Scientist: The target is the bacterial ribosome-associated translation inhibitor RaiA: MRITARNFELTETLREYISKRLGHLNRYSDHIIDSEIILIEERGQYKGEMIVKVKGRTIKAETKDNDVLKVVDELKDIVIRELKKYEEKLKDHRR

The starting minibinder is: MSEEERERIAAELRDILNDELDEALASSPEVRRRFKATLLDAGVAFQSAIVKEKDPSRKALLKSQLDVINEVFVKIRARVEEDARQ

This is the structural model for those sequences.
């Protein structure tokens, strides 16, 4: 997964934390073509965008909070919910 | 808190963590992995504390300490990755 930080320093412990948190997506790795997370600091707020490409569609999530760790956790939860829905639709189409 | 006091506190932390790094480098791969995990937890905790801190002087101290944690984290992570190749 690509991690991009804008207007703030992506420290190595923060990068490692993000990579571990988003490792939960590995359960869906058979479906994931590409993934990235973009974190932007503006005036004490963090905006996060996560883009996950799967076969036939792109999952996009965004959120903001003054705590970058909360941004990462919320993006993860949104994307996991969408990946579960995607996976259920695949099972239906296999019939 | 003065800038000189912040620099002294950060320098003290650096000395402590470099001593711990040296001991971990002389120890087992399991000890090194645990030291890496401890530094990761500390880095996350300092990141969270910085977000919550309202006083600019205290925030600057926390940032200086986080910089030190990350300097040492990079070093131990490199050795842990080398351990995994053997």

Where do they meet?

Colleague: The binder's second and third helices face a RaiA helix bearing Glu12, Thr13, Glu16 and Tyr17, along with nearby Thr11 and Asp67. All structures and binding outcomes here are computed predictions, not measurements.

Scientist: Suppose someone swaps in p.Val51Ser. Is that an upgrade?

Colleague: Yes, a large predicted upgrade. In helix 2, valine rests against target Asp67. Serine instead touches target Tyr46 and hydrogen-bonds to the backbone of target Val68, while binder Ser48 gains a bond to target Asp67. A small hydroxyl seems to suit this polar spot. This mutant becomes the baseline.

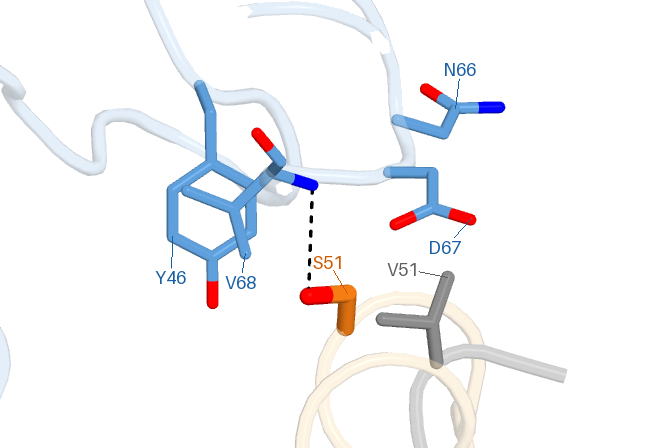
The p.Val51Ser edit near target Tyr46, Asp67 and Val68, with the old side chain gray, the new one orange and target residues blue. In every panel, a dashed line is a polar contact in that particular model; the text follows the consensus of the predictions, so the two can differ.

Scientist: Would p.Gln47His with p.Asn70Asp hurt binding?

Colleague: Yes, it's predicted to hurt badly, leaving no reliable pose. Gln47 hydrogen-bonds to target Thr11, and Asn70, in helix 3, to target Thr13 and the backbone of Glu12 and Thr13. Aspartate lacks asparagine's hydrogen-bond donor, but either edit could be responsible.

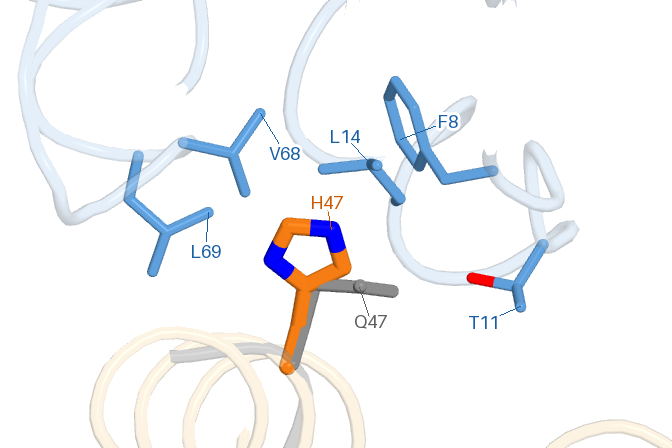
The p.Gln47His edit, overlaid on the earlier pose, near target Thr11 and Leu14.

Scientist: Is binding lower or higher after p.Lys36Ala with p.Lys52Tyr?

Colleague: Neither; it's predicted to be essentially the same. These helix 2 lysines lose their salt bridges to target Glu16 and Asp67. Tyr52 hydrogen-bonds to target Asp67 and Lys70, perhaps compensating. The baseline stays.

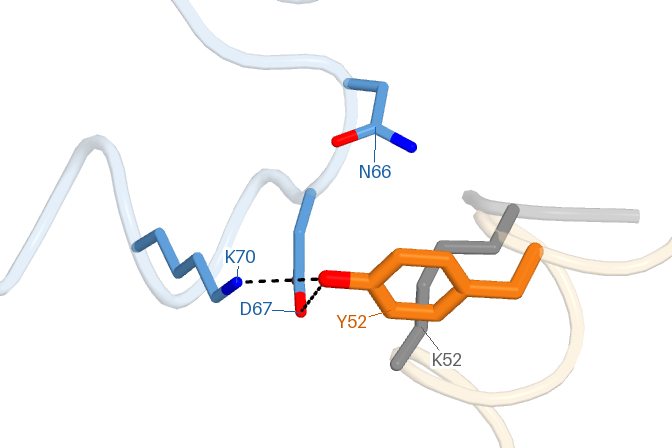
The p.Lys52Tyr edit near target Asn66, Asp67 and Lys70.

Scientist: Would you keep the p.Phe73Met mutant or drop it?

Colleague: Drop it; predicted binding suffers greatly. The ring, in helix 3, lies across target Glu12, Thr13 and Glu16. Methionine yields no convincing complex, suggesting that hydrophobicity without a broad, rigid face is insufficient.

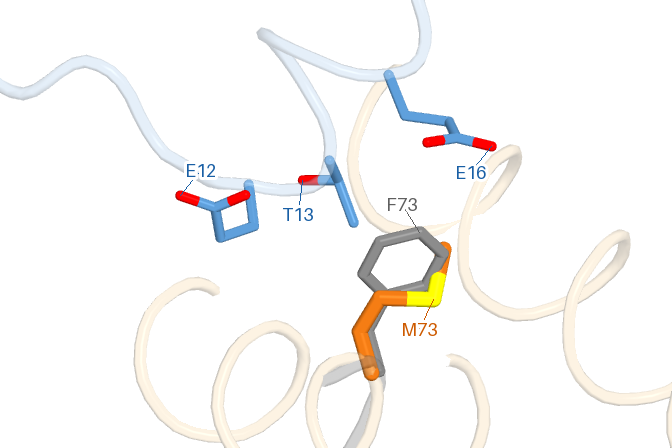
The p.Phe73Met edit, overlaid on the earlier pose, near target Glu12, Thr13 and Glu16.

Scientist: Characterise the effect of p.Val44Leu.

Colleague: Neutral: modelled binding is about the same. Both side chains reach from helix 2 to target Tyr17 and Leu69, so this hydrophobic patch apparently accepts either. Valine stays.

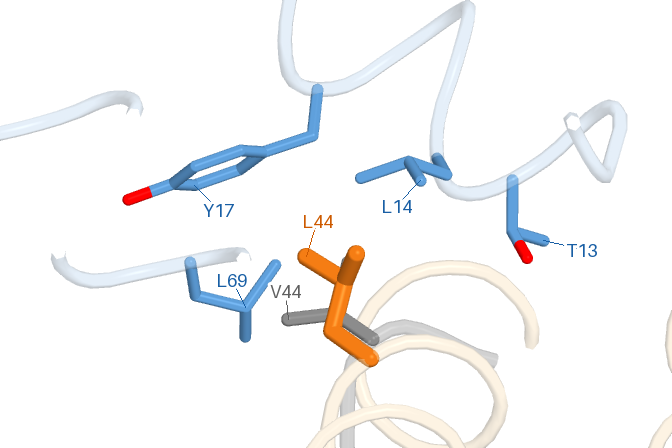
The p.Val44Leu edit near target Tyr17 and Leu69.

Scientist: Should the p.Leu40Ile mutant bind worse than the baseline?

Colleague: Yes, worse in the prediction. Leucine, in helix 2, spans target Thr13, Glu16 and Lys20, whereas isoleucine keeps only Glu16. Branching nearer the backbone probably limits its reach.

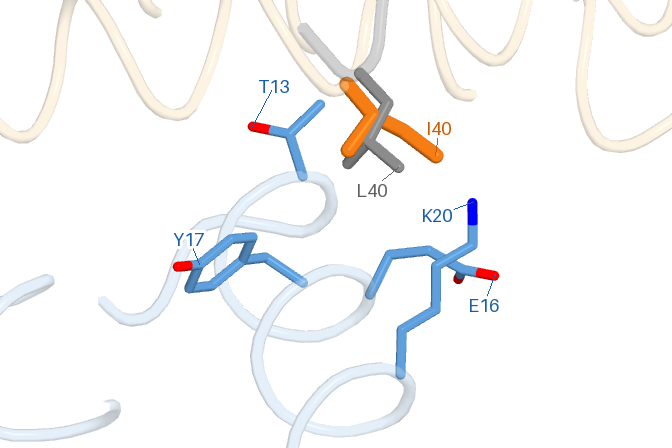
The p.Leu40Ile edit near target Thr13, Glu16 and Lys20.

Scientist: Would p.Ser51Ala be an upgrade?

Colleague: No, a predicted downgrade. Alanine touches target Asp67 but loses Tyr46 and the bond to the Val68 backbone. Binder Lys52 also loses its salt bridge. Serine's hydroxyl seems to matter beyond its small size.

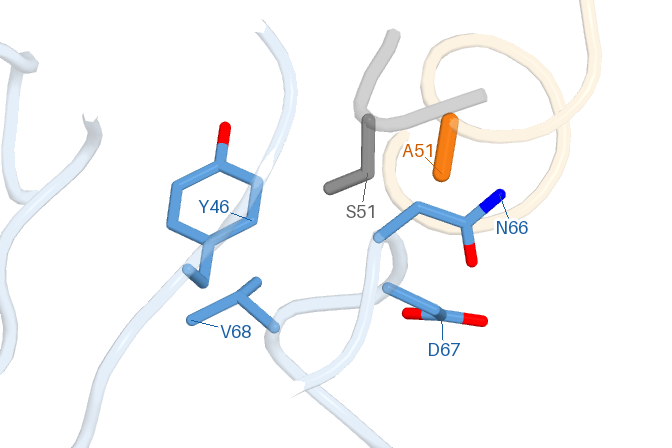
The p.Ser51Ala edit near target Tyr46, Asp67 and Val68.

Scientist: Would p.Gln47Asp hurt how the binder sticks?

Colleague: No, it's predicted to help. Aspartate keeps glutamine's bond to target Thr11 and its contact with Leu14, adding hydrogen bonds to Thr13 and the Leu14 backbone. A short carboxylate plausibly suits the start of this target helix, where backbone NH groups are exposed. Binder Ser51 also gains a bond to the target's Asn66 backbone. This is the new baseline.

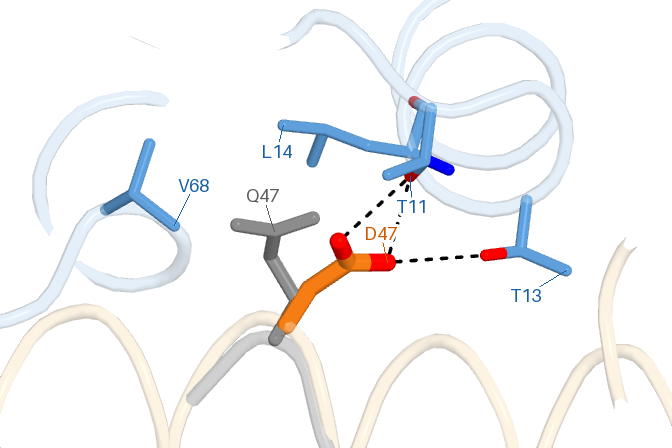
The p.Gln47Asp edit near target Thr11, Thr13 and Leu14.

Scientist: Is binding lower or higher after p.Asp47Tyr with p.Ser51Thr?

Colleague: Much lower, as modelled. The binder adopts a different pose, with Tyr47 against target Tyr17, Leu69 and Asp73, and Thr51 just grazing target Arg21. Both original hydrogen-bond networks disappear, and the edits' effects can't be separated.

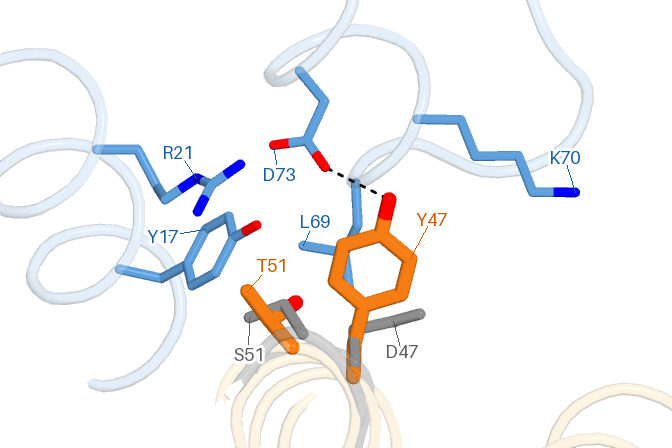
The p.Asp47Tyr and p.Ser51Thr edits, with the old binder overlaid on the new pose, near target Tyr17, Arg21, Leu69 and Asp73.

Scientist: Keep or drop p.Ser51Asn?

Colleague: Drop it; predicted binding falls sharply. Asparagine hydrogen-bonds to target Tyr46 but loses serine's bonds to the Asn66 and Val68 backbone. Binder Val44 and Asp47 lose contacts too. Though polar, it is probably too large to sit as serine does.

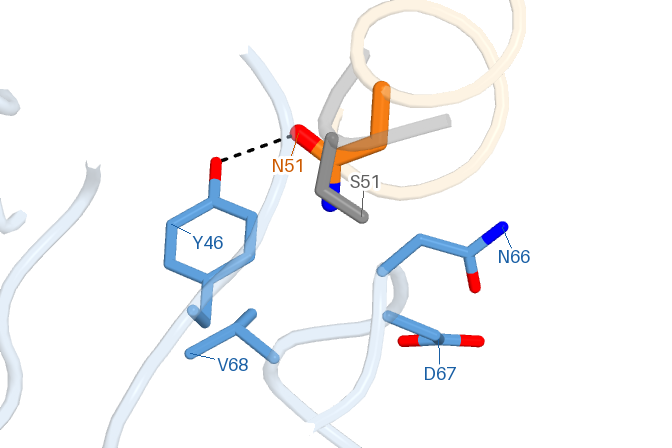
The p.Ser51Asn edit near target Tyr46, Asn66 and Val68.

Scientist: What is the effect of p.Ala10Leu with p.Val68Ile?

Colleague: Unfavourable: computed binding suffers. These binder positions, in helices 1 and 3, make no lasting target contact before or after. Binder Asp47 loses its bonds to target Thr13 and Leu14, but the contacts don't explain why.

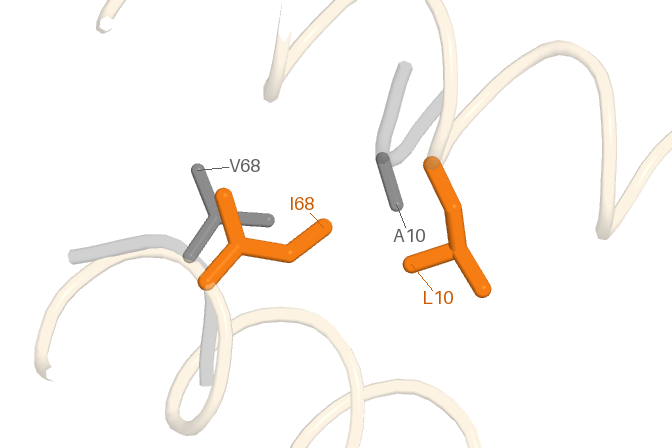
The binder edits p.Ala10Leu and p.Val68Ile, with no target residue close enough to draw.

Scientist: Should p.Ser51Pro with p.Arg77Val bind worse than the baseline?

Colleague: Yes, it's predicted to be far worse, with no dependable pose. Proline removes serine's hydroxyl and may distort helix 2. Valine can't form the salt bridges that Arg77, in helix 3, makes with target Glu12 and Glu16. Either loss could explain it.

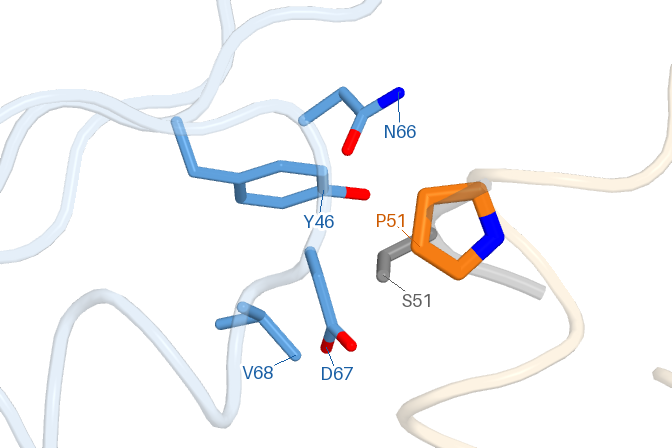
The p.Ser51Pro edit, overlaid on the earlier pose, near target Tyr46, Asn66 and Val68.

Scientist: Suppose someone swaps in p.Leu40Val. An upgrade?

Colleague: No, a predicted downgrade. Valine touches target Glu16 and Tyr17 but gives up Thr13 and Lys20, and binder Asp47 loses hydrogen bonds. As with isoleucine, limited reach is a likely cause.

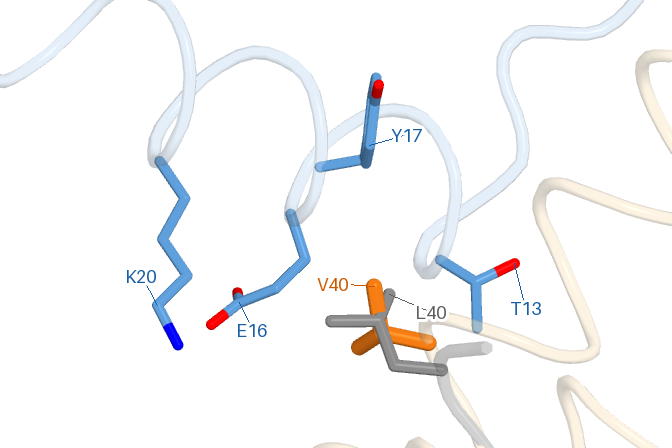
The p.Leu40Val edit near target Thr13, Glu16, Tyr17 and Lys20.

Scientist: Would p.Phe73Thr hurt?

Colleague: Yes, it's predicted to hurt severely, and no trustworthy pose emerges. Threonine is presumably too small to cover target Glu12, Thr13 and Glu16 as the ring does.

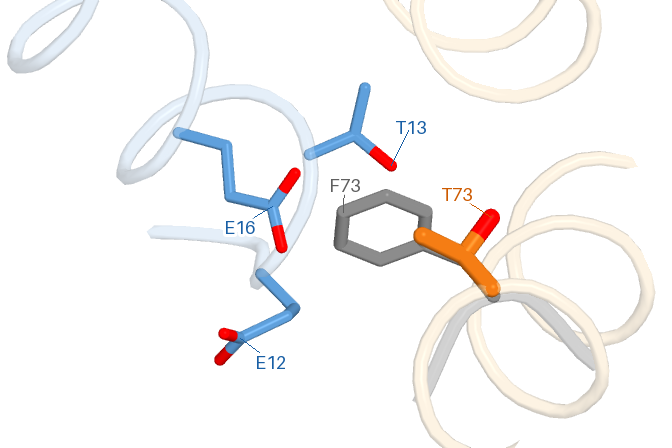
The p.Phe73Thr edit near target Glu12, Thr13 and Glu16.

Scientist: Is binding lower or higher after p.Leu39Phe?

Colleague: Neither; the prediction is essentially unchanged. Both residues only brush target Thr13 from helix 2, so the ring seems to have little to pack against. Leucine stays.

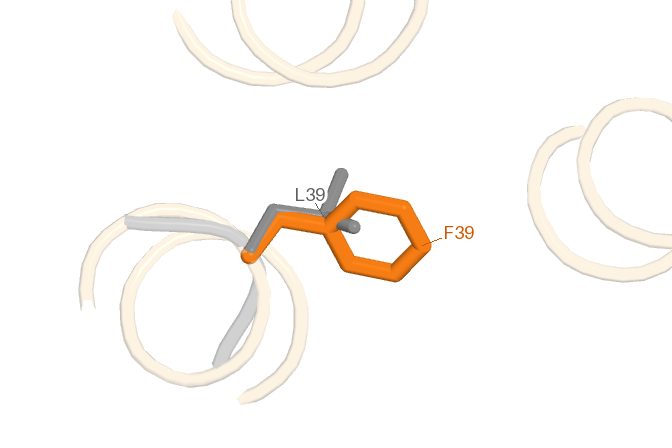
The p.Leu39Phe edit, with no target residue close enough to draw.

Scientist: Would you keep or drop p.Phe73Ser?

Colleague: Drop it; predicted binding is far poorer, with no settled pose. Serine, like methionine and threonine, apparently can't replace the ring's flat contact with the target helix.

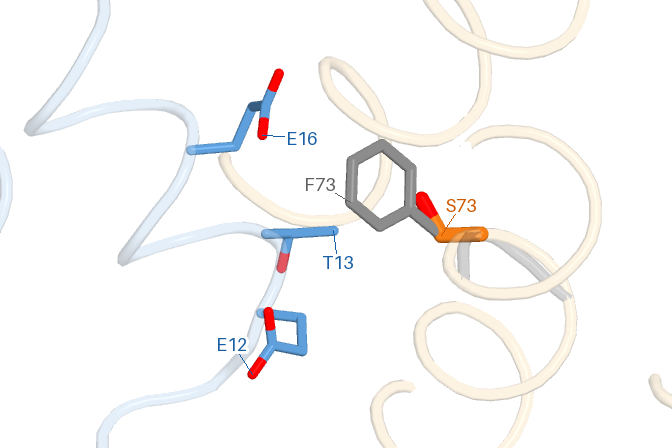
The p.Phe73Ser edit, overlaid on the earlier pose, near target Glu12, Thr13 and Glu16.

Scientist: Characterise p.Lys36Tyr with p.Leu40Phe.

Colleague: Favourable: predicted binding improves. Lys36 forms a salt bridge with target Glu16 but sits near the like-charged Lys20, while uncharged tyrosine hydrogen-bonds to both. Phe40 keeps leucine's contacts with target Glu16 and Lys20 and trades Thr13 for Tyr17. Less repulsion and aromatic packing may both help, though neither edit is tested alone. The pair joins the baseline.

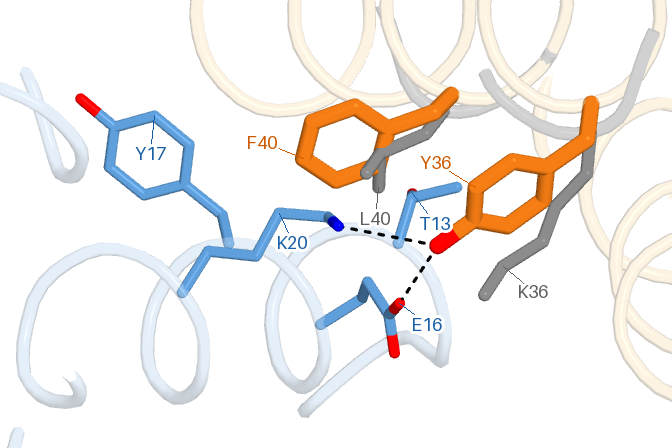
The p.Lys36Tyr and p.Leu40Phe edits near target Glu16, Tyr17 and Lys20.

Scientist: Should the p.Asp67Ala mutant bind worse than the baseline?

Colleague: No, about the same in the prediction. The binder's Asp67, in helix 3, lies near the like-charged target Glu9, and alanine makes no stable contact. That repulsion seems to cost little. Aspartate stays.

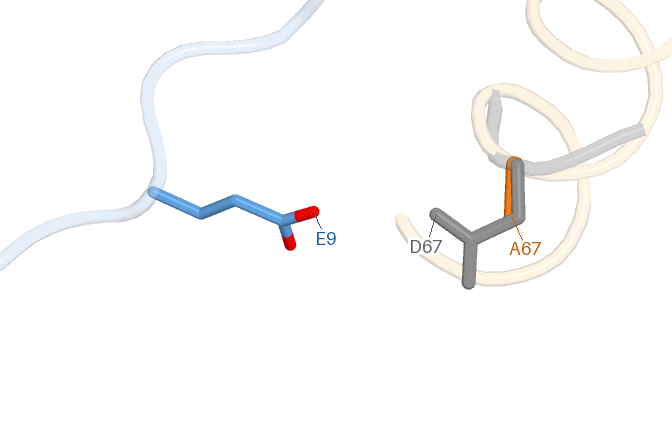
The binder edit p.Asp67Ala near target Glu9.

Scientist: Would p.Gly43Leu be an upgrade?

Colleague: No, a large predicted downgrade, with no credible pose. Glycine, in helix 2, only skims target Thr13, but its lack of a side chain may be what lets the helices approach. Leucine probably crowds that gap.

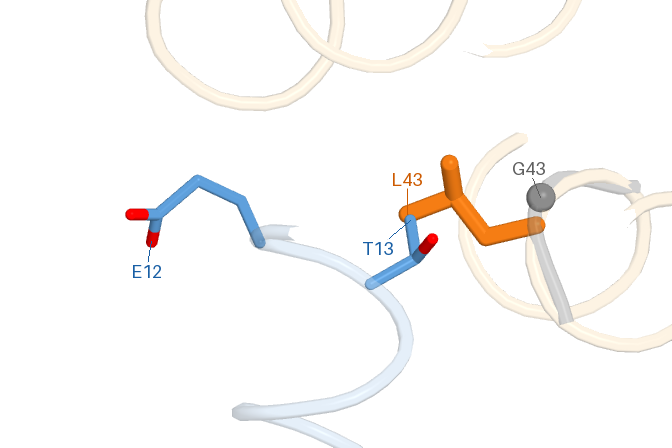
The p.Gly43Leu edit, overlaid on the earlier pose, near target Glu12 and Thr13.

Scientist: Which design comes out best?

Colleague: The one carrying p.Lys36Tyr, p.Leu40Phe, p.Gln47Asp and p.Val51Ser. It is predicted to bind far better than the start, with a confidently modelled interface: MSEEERERIAAELRDILNDELDEALASSPEVRRRFYATLFDAGVAFDSAISKEKDPSRKALLKSQLDVINEVFVKIRARVEEDARQ

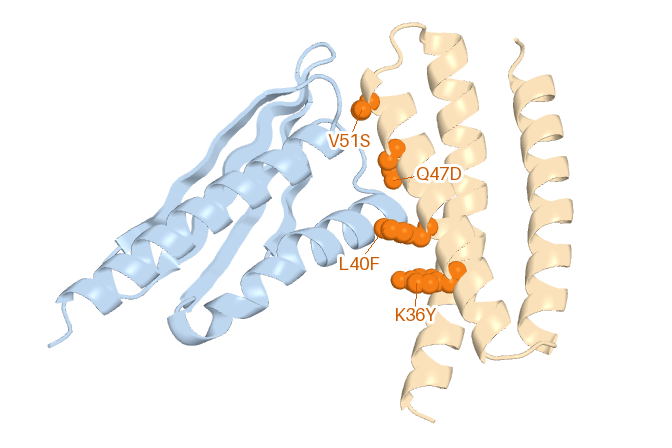
The final complex, with the target pale blue, the binder pale orange and side chains that differ from the start as orange spheres.

Scientist: So what does RaiA want from a binder?

Colleague: The predictions favour short polar side chains that reach its backbone: binder Asp47 at target Thr11, Thr13 and Leu14, and binder Ser51 at target Asn66 and Val68. They favour aromatics along the target helix, with Phe73 over Glu12, Thr13 and Glu16, and Tyr36 and Phe40 together by Glu16, Tyr17 and Lys20. Binder position 44 takes valine or leucine against target Tyr17 and Leu69. The binder's Asn70 and Arg77 supply hydrogen bonds and salt bridges that look worth keeping, though neither is changed alone.

On the binder, the predictions argue against bulk at 43, isoleucine or valine at 40, replacing the ring at 73, and losing the hydroxyl or adding size at 51.